Sequence variants of a nanobody against a halobacterial cupin domain-containing protein

The target is a cupin domain-containing protein from Halobacteria.

Target sequence: MVNVKSLQKLDGAPHANAFPSEEPKTIRLTLSEGEHVEPHAHPDREIVLYLISGALELQLDGEPYHVDQGDVVHFDGAQEISPVAKTDCTGLLVLAAKREAPNGKDLDNE

Starting nanobody sequence: QVQLVETGGGLVQPGGSLRLSCTASGFTDDKSSVNWVRQAPGKGLEWLSGIDGLTDAIYYADSVKGRFTISRDNAKNTLYLQMNSLQPDDTAVYFCAKHRRSSSGRFSTVDINGYWGQGTQVTVSS

Computed backbone of the complex, before any changes:
């Protein structure tokens, strides 16, 4: 079964879930210039960010990584993550489940 | 009706560890954020940690980063708080709480109008 969603039509900010209850988690990130997401983690996930428009600084365990429109970033969710918008920006986040959860507790194969 | 029940509190010596559990009953697969909050004797409520219901992002208050670990078993509708390196200042009643409404980015605040358990006492003393 194929589900098609228009990112522009999703409701919600800074996060909008494109396919609720489906894997992989697919989230539109929207931030206004100067906004940030508070430091957080996704211990059981590998994360891909595609920046659709704008620019942001992706802080990973306190280290800044500059991300421009068109960039794709792959990173481990098991670190402290804080995206900081340098301009108004929109990105696509894909959060893929790791085959081996760091704690081994949150996956049905236990 | 969602019901939240905390267990796992107790008396522990400084430097010790405890694991708290919070079991939700009456409903599963809720999109609202789930949180641990504590109240020390004579103090206000302190938000400690949460899991965002939309993104599953995990957040910690600065006061507990590195010592406390939140986790969840979705199959059992159970939220956990692993507490390590406990000190006397961690003595408090610990509550499991859920926000009344699903929303992203509303961590580090306590939703008094949310759903609350009755709390479990943690005492850290020699």
């Amino acid at each position: 079964m194929v589900n098609v969603k228009s990112l522009q039509k999703l409701d919600g900010a800074p996060h909008a879930n494109a396919f609720p209850s489906e894997e992989p988690k697919t989230i539109r990130l929207t931030l206004s210039e100067g906004e940030h997401v508070e430091p957080h983690a996704h211990p059981d996930r590998e994360i891909v960010l595609y920046l659709i428009s704008g620019a942001l600084e992706l802080q990973l365990d306190g280290e800044p990584y500059h991300v421009d429109q068109g960039d794709v970033v792959h990173f481990d969710g098991a670190q402290e993550i804080s995206p900081v918008a340098k301009t108004d920006c929109t990105g696509l986040l894909v959060l893929a489940a790791k085959r081996e959860a760091p704690n081994g507790k949150d996956l049905d194969n236990e | 009706q969602v019901q939240l029940v905390e267990t796992g509190g107790g008396l522990v010596q400084p430097g010790g560890s405890l694991r708290l559990s919070c079991t939700a009953s009456g409903f599963t697969d809720d999109k609202s954020s789930v949180n641990w909050v504590r109240q020390a004797p004579g103090k206000g409520l302190e938000w400690l940690s949460g899991i965002d219901g939309l993104t599953d992002a995990i957040y910690y208050a600065d006061s507990v980063k590195g010592r406390f670990t939140i986790s969840r078993d979705n199959a059992k509708n159970t939220l956990y708080l692993q507490m390590n390196s406990l000190q006397p200042d961690d003595t408090a009643v610990y509550f499991c709480a859920k926000h009344r409404r699903s929303s992203s980015g509303r961590f580090s605040t306590v939703d008094i109008n949310g759903y609350w358990g009755q709390g479990t006492q943690v005492t850290v003393s020699s």

All structures, and the effect of every change on binding, are computed predictions rather than measurements.

The first mutant, Ala57Gly in CDR2, likely binds better than the starting design. The alanine rests against target His40, whereas the glycine only grazes target His40, Ala41 and His42. Removing the methyl group may let the loop settle more comfortably along this stretch. The mutant becomes the incumbent, the best design so far and the basis for further changes.

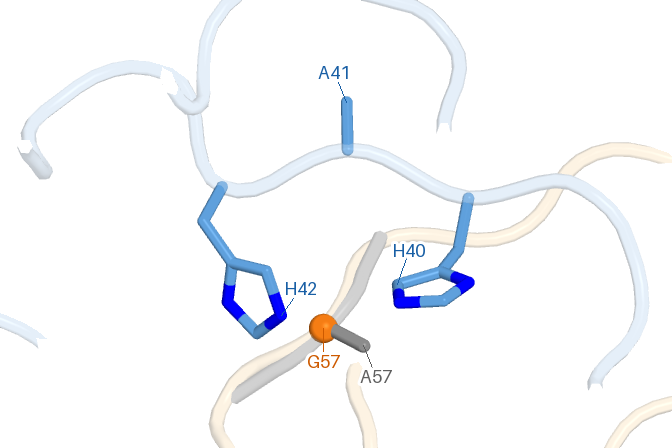
Ala57Gly, with the old side chain in gray, the new residue in orange and target His40, Ala41 and His42 in blue. The close-ups each come from a single predicted structure, whose polar contacts are dashed; the text follows the consensus of the predictions, so the two can differ.

Put simply, Asp56His in CDR2 is predicted to make the binder hold the target less tightly. The aspartate forms a salt bridge with target Lys25, while the histidine lies against that lysine and offers a hydrogen bond instead. Losing the charge pair may contribute, but the backbone of binder Thr55 also loses its hydrogen bond to target His42, so the cause is uncertain.

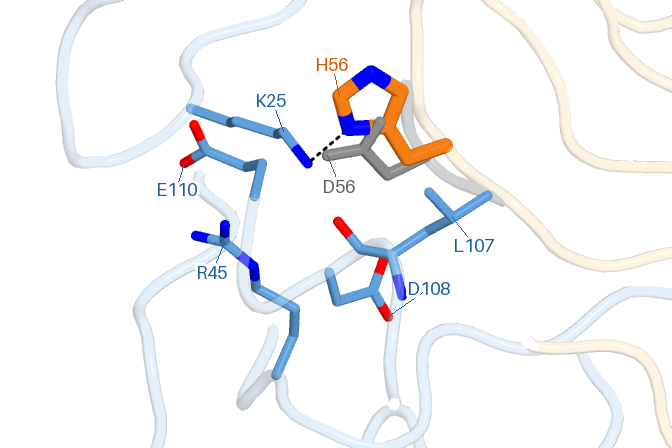
Asp56His with target Lys25 and Arg45.

Bearing Tyr59Leu in CDR2, the binder is expected to bind less strongly than the incumbent. The tyrosine lies against target Glu38 and His40, whereas the leucine meets Glu38 and Pro39. Binder Leu54 also loses contact with target His15 and Asn17. A branched aliphatic group may be a poor substitute for a flat ring beside target His40.

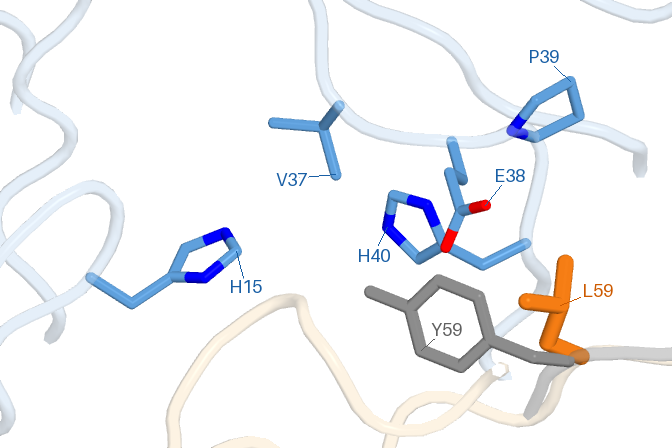
Tyr59Leu with target Glu38, Pro39 and His40.

For Thr55Ser in CDR2, predicted binding moves in no clear direction. Serine keeps the contact with target His15 and the backbone hydrogen bond to target His42 but, lacking the methyl group, no longer reaches target Ile27. Binder Leu54 loses its packing with target His15 and Asn17, while binder Phe107 gains contact with target Pro14 and His15. These shifts may offset one another, and the incumbent stays.

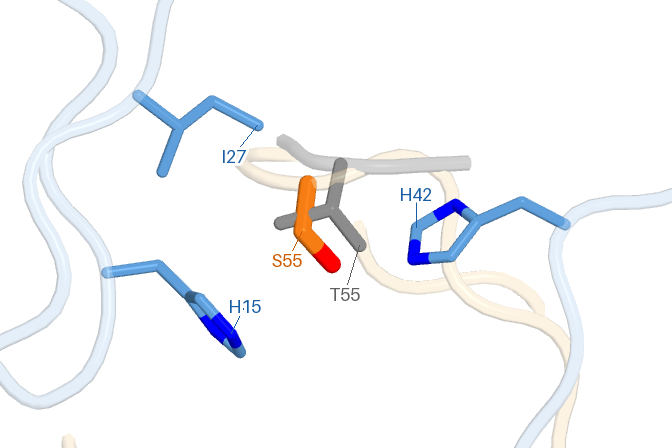
Thr55Ser with target His15, Ile27 and His42.

In short, Tyr59Gln likely worsens binding. Glutamine forms hydrogen bonds with target Glu38 and the backbone of target Pro39, but gives up the ring's packing against Glu38 and His40. The backbone hydrogen bond from binder Leu54 to target Asn17 also disappears. New polar contacts apparently do not make up for what the tyrosine supplies.

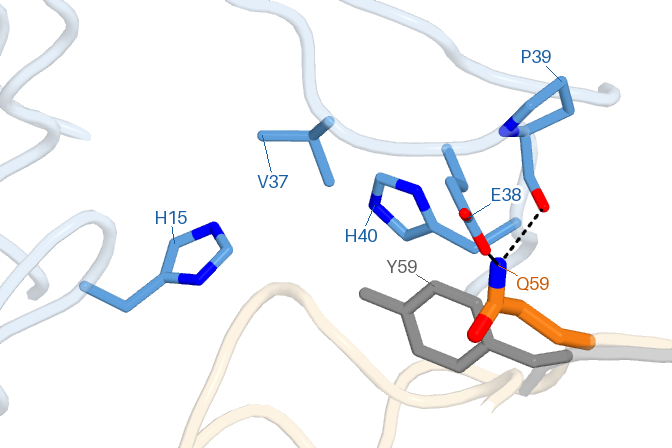
Tyr59Gln with target Glu38, Pro39 and His40.

Ser108Asn in CDR3 is predicted to leave the binder holding on about as before. Serine only brushes target Glu38, whereas the longer asparagine sits against it and forms a hydrogen bond. Binder Leu54 and Thr55 meanwhile lose their backbone hydrogen bonds to target Asn17 and His42, which may cancel the local gain. The change is not kept.

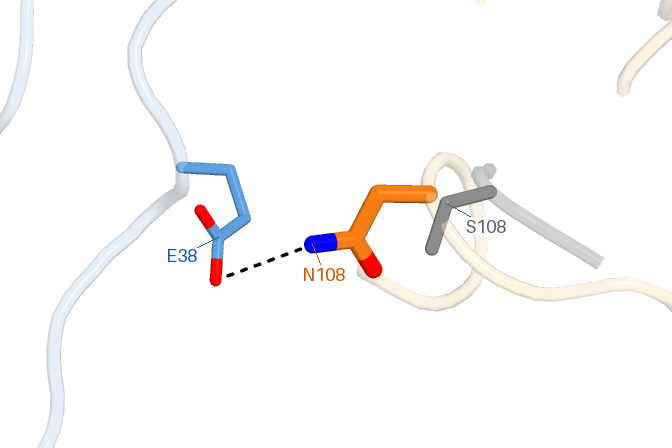
Ser108Asn with target Glu38.

With Asp56Pro, the binder is modelled as binding less strongly. Proline gives up the packing and salt bridge with target Lys25, and the binder shifts on the target. The backbone hydrogen bond to target His42 now comes from binder position 56 instead of Thr55, and binder Leu54 leaves target His15 and Asn17. The constrained backbone of proline plausibly disturbs the fit of CDR2 as a whole.

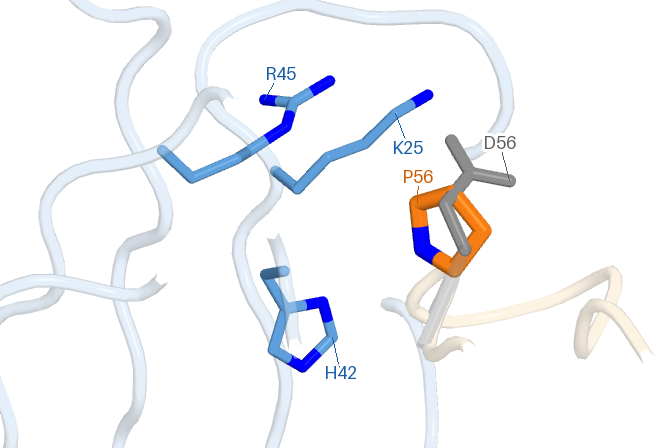
Asp56Pro with target Lys25, His42 and Arg45.

For Thr55Ile, the predicted direction of binding is downward. Isoleucine retains the threonine's contacts with target His15 and Ile27 and its backbone hydrogen bond to target His42, and now presses against His42 as well. Binder Leu54, however, loses its backbone hydrogen bond to target Asn17. The larger side chain may crowd the site and displace its neighbour.

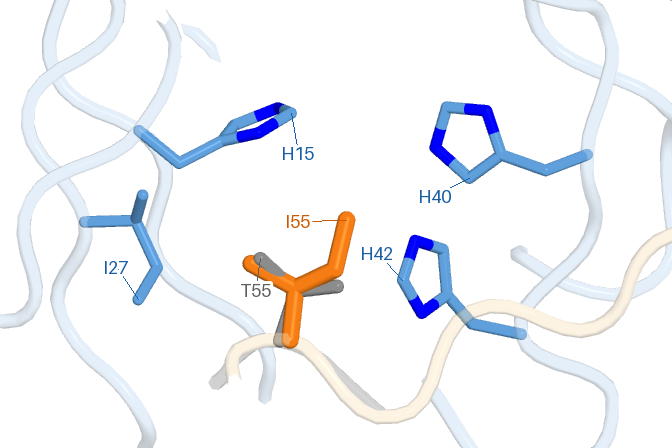
Thr55Ile with target His15, Ile27, His40 and His42.

Briefly, Ser108Ile likely makes little difference to binding. The serine's glancing contact with target Glu38 gives way to no consistent contact, and binder Leu54 loses its backbone hydrogen bond to target Asn17. Since polar and hydrophobic replacements fare alike, binder position 108 seems to contribute little. The incumbent keeps serine.

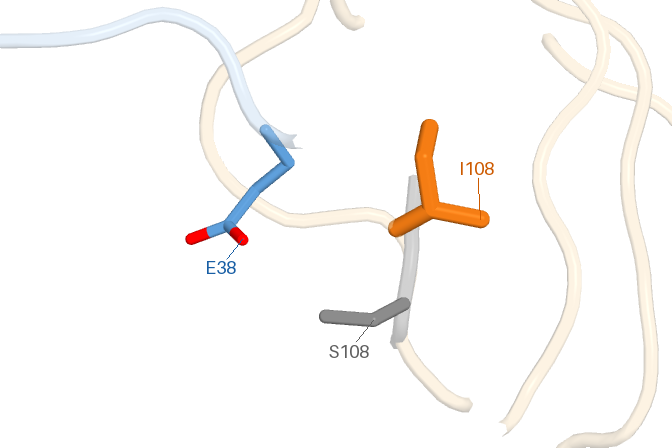
Ser108Ile with target Glu38.

Put simply, Asp56Trp is expected to leave the binder's grip about the same. Tryptophan lies against target Lys25 without a salt bridge, and binder Leu54 and Thr55 lose their backbone hydrogen bonds to the target. The charge pair therefore appears replaceable. A broad indole ring along the lysine may compensate where histidine cannot, although the contacts do not settle this. Aspartate is retained.

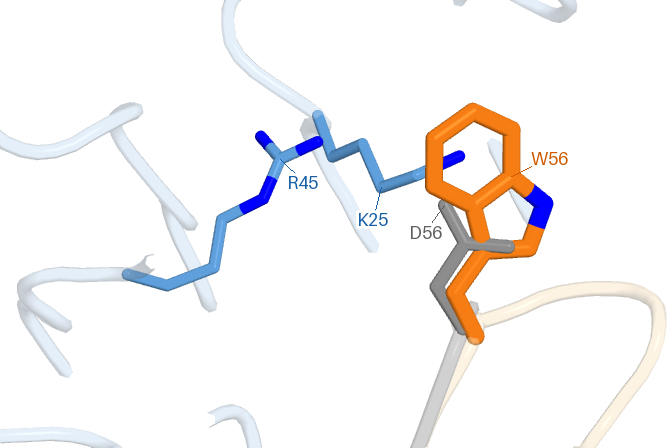
Asp56Trp with target Lys25 and Arg45.

Carrying Thr55Leu, the binder is predicted to bind less strongly. Leucine preserves the threonine's contacts with target His15, Ile27 and His42, but the backbone hydrogen bond from binder Leu54 to target Asn17 is lost. That loss also occurs in mutants with unchanged outcomes, so excess hydrophobic bulk is the more consistent reading for both leucine and isoleucine.

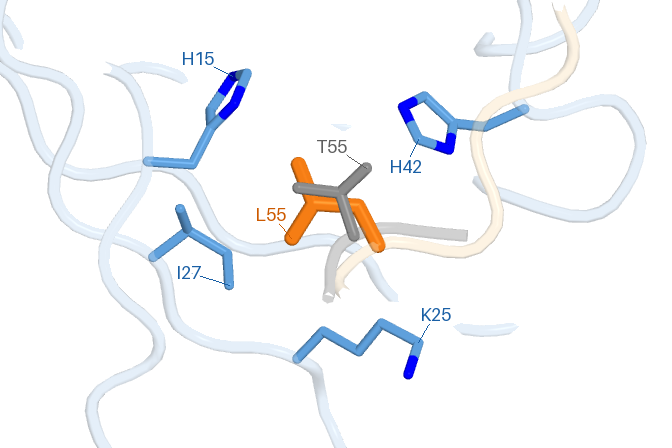
Thr55Leu with target His15, Lys25, Ile27 and His42.

For Lys31Ser + Phe107Ile, in CDR1 and CDR3 respectively, computed binding moves upward. Binder Lys31 places a positive charge near target Lys25, and serine removes it without making a lasting contact of its own. Binder Phe107 has no stable contact, and the isoleucine only skims target Glu38. Relief of charge repulsion is a plausible reason, but neither change is tested alone, so neither can take the credit. Both pass into the new incumbent.

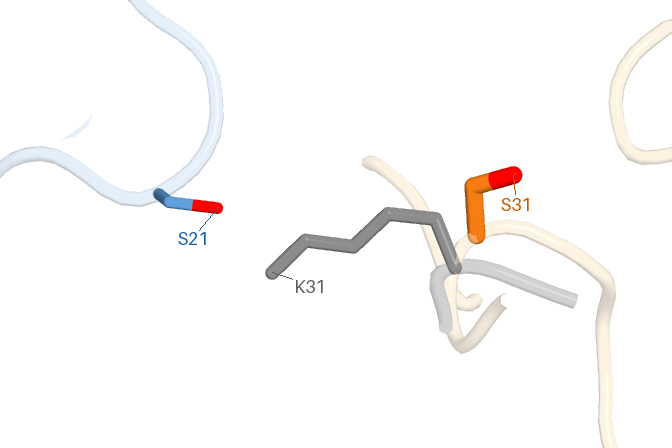
Lys31Ser with target Ser21.

On this new background, Thr55Ile likely means worse binding once again. Isoleucine keeps the threonine's contacts and adds packing against target His42, and binder Ser108 gains a backbone hydrogen bond to target Glu38. The added contacts do not help, which supports the inference that binder position 55 suits a small side chain.

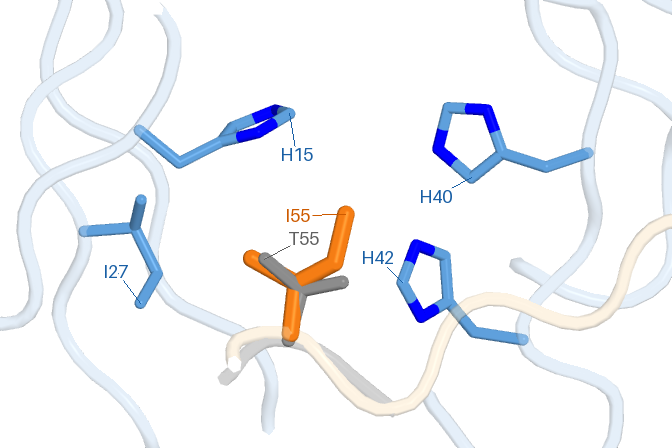
Thr55Ile with target His15, Ile27, His40 and His42.

Ile107Tyr in CDR3 is predicted to loosen the binder's hold. Where isoleucine lightly touches target Glu38, tyrosine reaches target His15, resting against it and forming a hydrogen bond. These contacts look favorable and do not explain the result. Isoleucine stays.

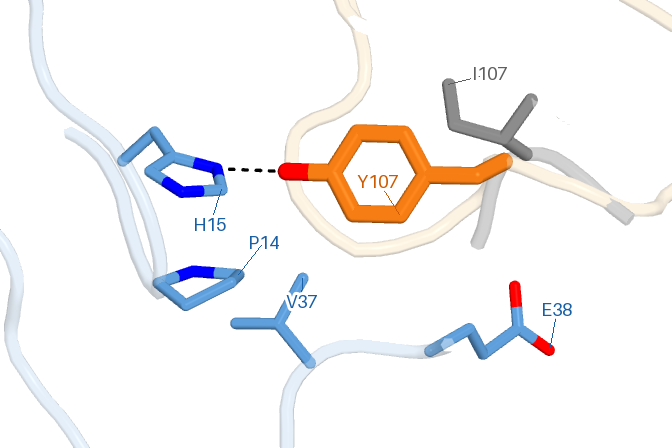
Ile107Tyr with target Pro14, His15, Val37 and Glu38.

Bearing Thr55Val + Gly57Ser, the binder is expected to bind far less strongly. In the incumbent, the threonine contacts target His15, Ile27 and His42, and the glycine skirts target His40 to His42. The mutant cannot be placed reliably on the target, so its contacts are unknown. Valine removes a hydroxyl group and serine adds a side chain where even alanine is disfavored, and either or both could be responsible.

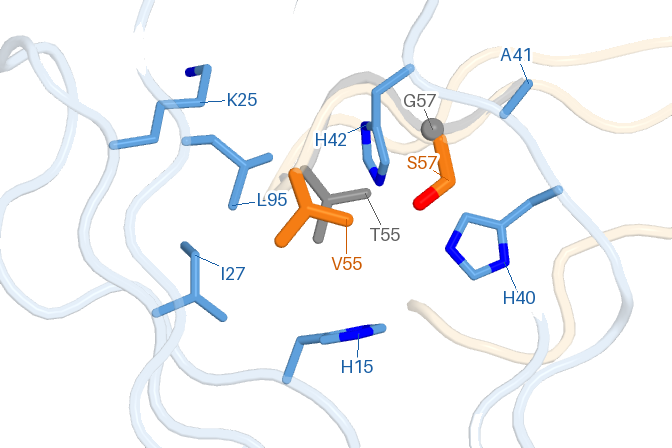
Thr55Val + Gly57Ser with target His15, Ile27, His40, Ala41 and His42.

For Ile58Leu in CDR2, the predicted direction of binding is upward. Both residues form a main-chain hydrogen bond with the backbone of target Ala41 and lie against target Pro43, so the contacts alone do not account for the gain. Moving the side-chain branch away from the backbone may ease this pairing. The mutant becomes the incumbent.

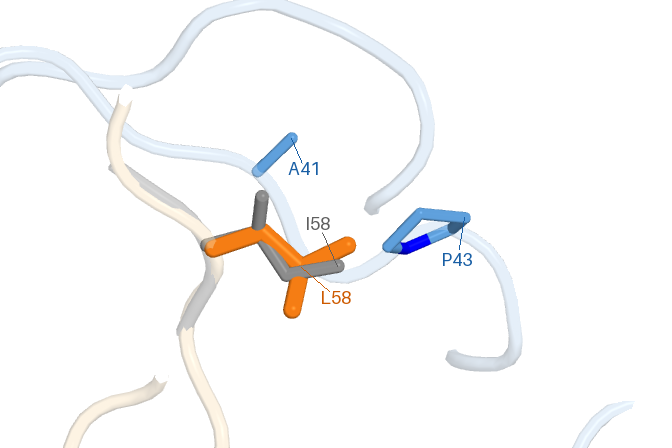
Ile58Leu with target Ala41 and Pro43.

In short, Leu58Val + Tyr59Arg likely binds far worse. Valine keeps the backbone pairing with target Ala41 and the contact with target Pro43, and adds packing against Ala41. Arginine lies along target Glu38 and Pro39, with a salt bridge to the former and a hydrogen bond to the backbone of the latter, but lacks the tyrosine's contact with target His40. Loss of the ring fits the earlier results at this position, although valine may share the blame.

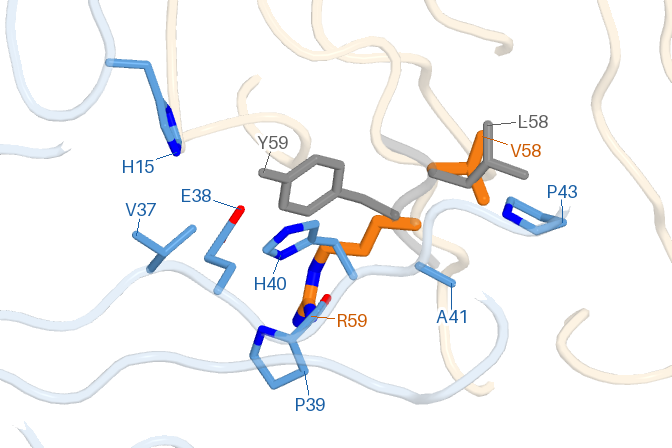
Leu58Val + Tyr59Arg with target Glu38, Pro39, His40, Ala41 and Pro43.

Put simply, Tyr59Thr is predicted to make the binder hold the target far less tightly. Threonine still touches target His40 but loses the tyrosine's contact with target Glu38. Touching His40 is thus not enough, and the site appears to favor a ring broad enough to span both residues.

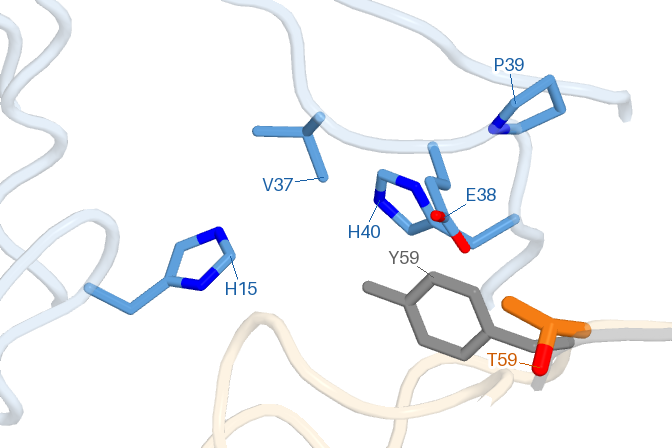
Tyr59Thr with target Glu38, Pro39 and His40.

The best design overall carries Lys31Ser + Ala57Gly + Ile58Leu + Phe107Ile. It is predicted to bind far better than the starting design, and its interface is modelled with confidence.

Final nanobody sequence: QVQLVETGGGLVQPGGSLRLSCTASGFTDDSSSVNWVRQAPGKGLEWLSGIDGLTDGLYYADSVKGRFTISRDNAKNTLYLQMNSLQPDDTAVYFCAKHRRSSSGRISTVDINGYWGQGTQVTVSS

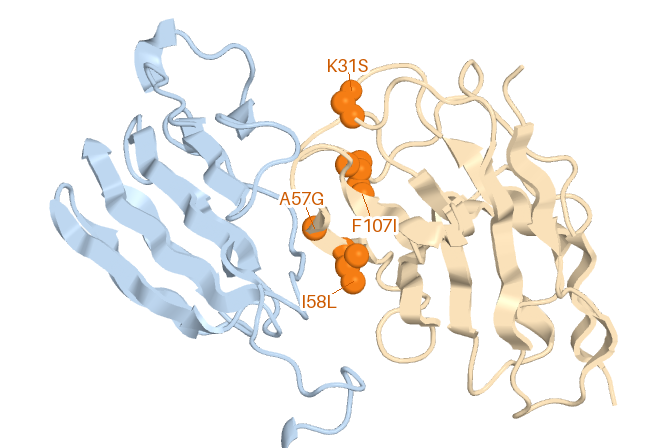
The final complex, with the target in pale blue, the binder in pale orange and the side chains that differ from the start as orange spheres.

The predictions favor a binder that engages this target mainly through CDR2. Binder Leu54 rests against target Asn17, and position 55 suits a small hydroxyl-bearing residue, threonine or serine, beside target His15. Binder Asp56 pairs with target Lys25, although tryptophan is tolerated in its place. Glycine is preferred at binder position 57, leucine at 58 against target Ala41 and Pro43, and tyrosine at 59 across target Glu38 and His40. Around this core, binder Lys65 in the framework forms a salt bridge with target Glu80, while binder Ser104 and the readily replaced Ser108 form hydrogen bonds with target His15 and Glu38, respectively. Binder positions 54, 65 and 104 are never varied, so their preferences are unknown, and Ser31 and Ile107 are favored as a pair, possibly in part because a positive charge is removed from the vicinity of target Lys25.

In the binder, the predictions disfavor bulky aliphatic residues at 55, histidine or proline at 56, tyrosine at 107 and every tested replacement of Tyr59. Extra hydrogen bonds or salt bridges do not reliably improve predicted binding, and appear to matter less than a close, uncrowded fit of CDR2.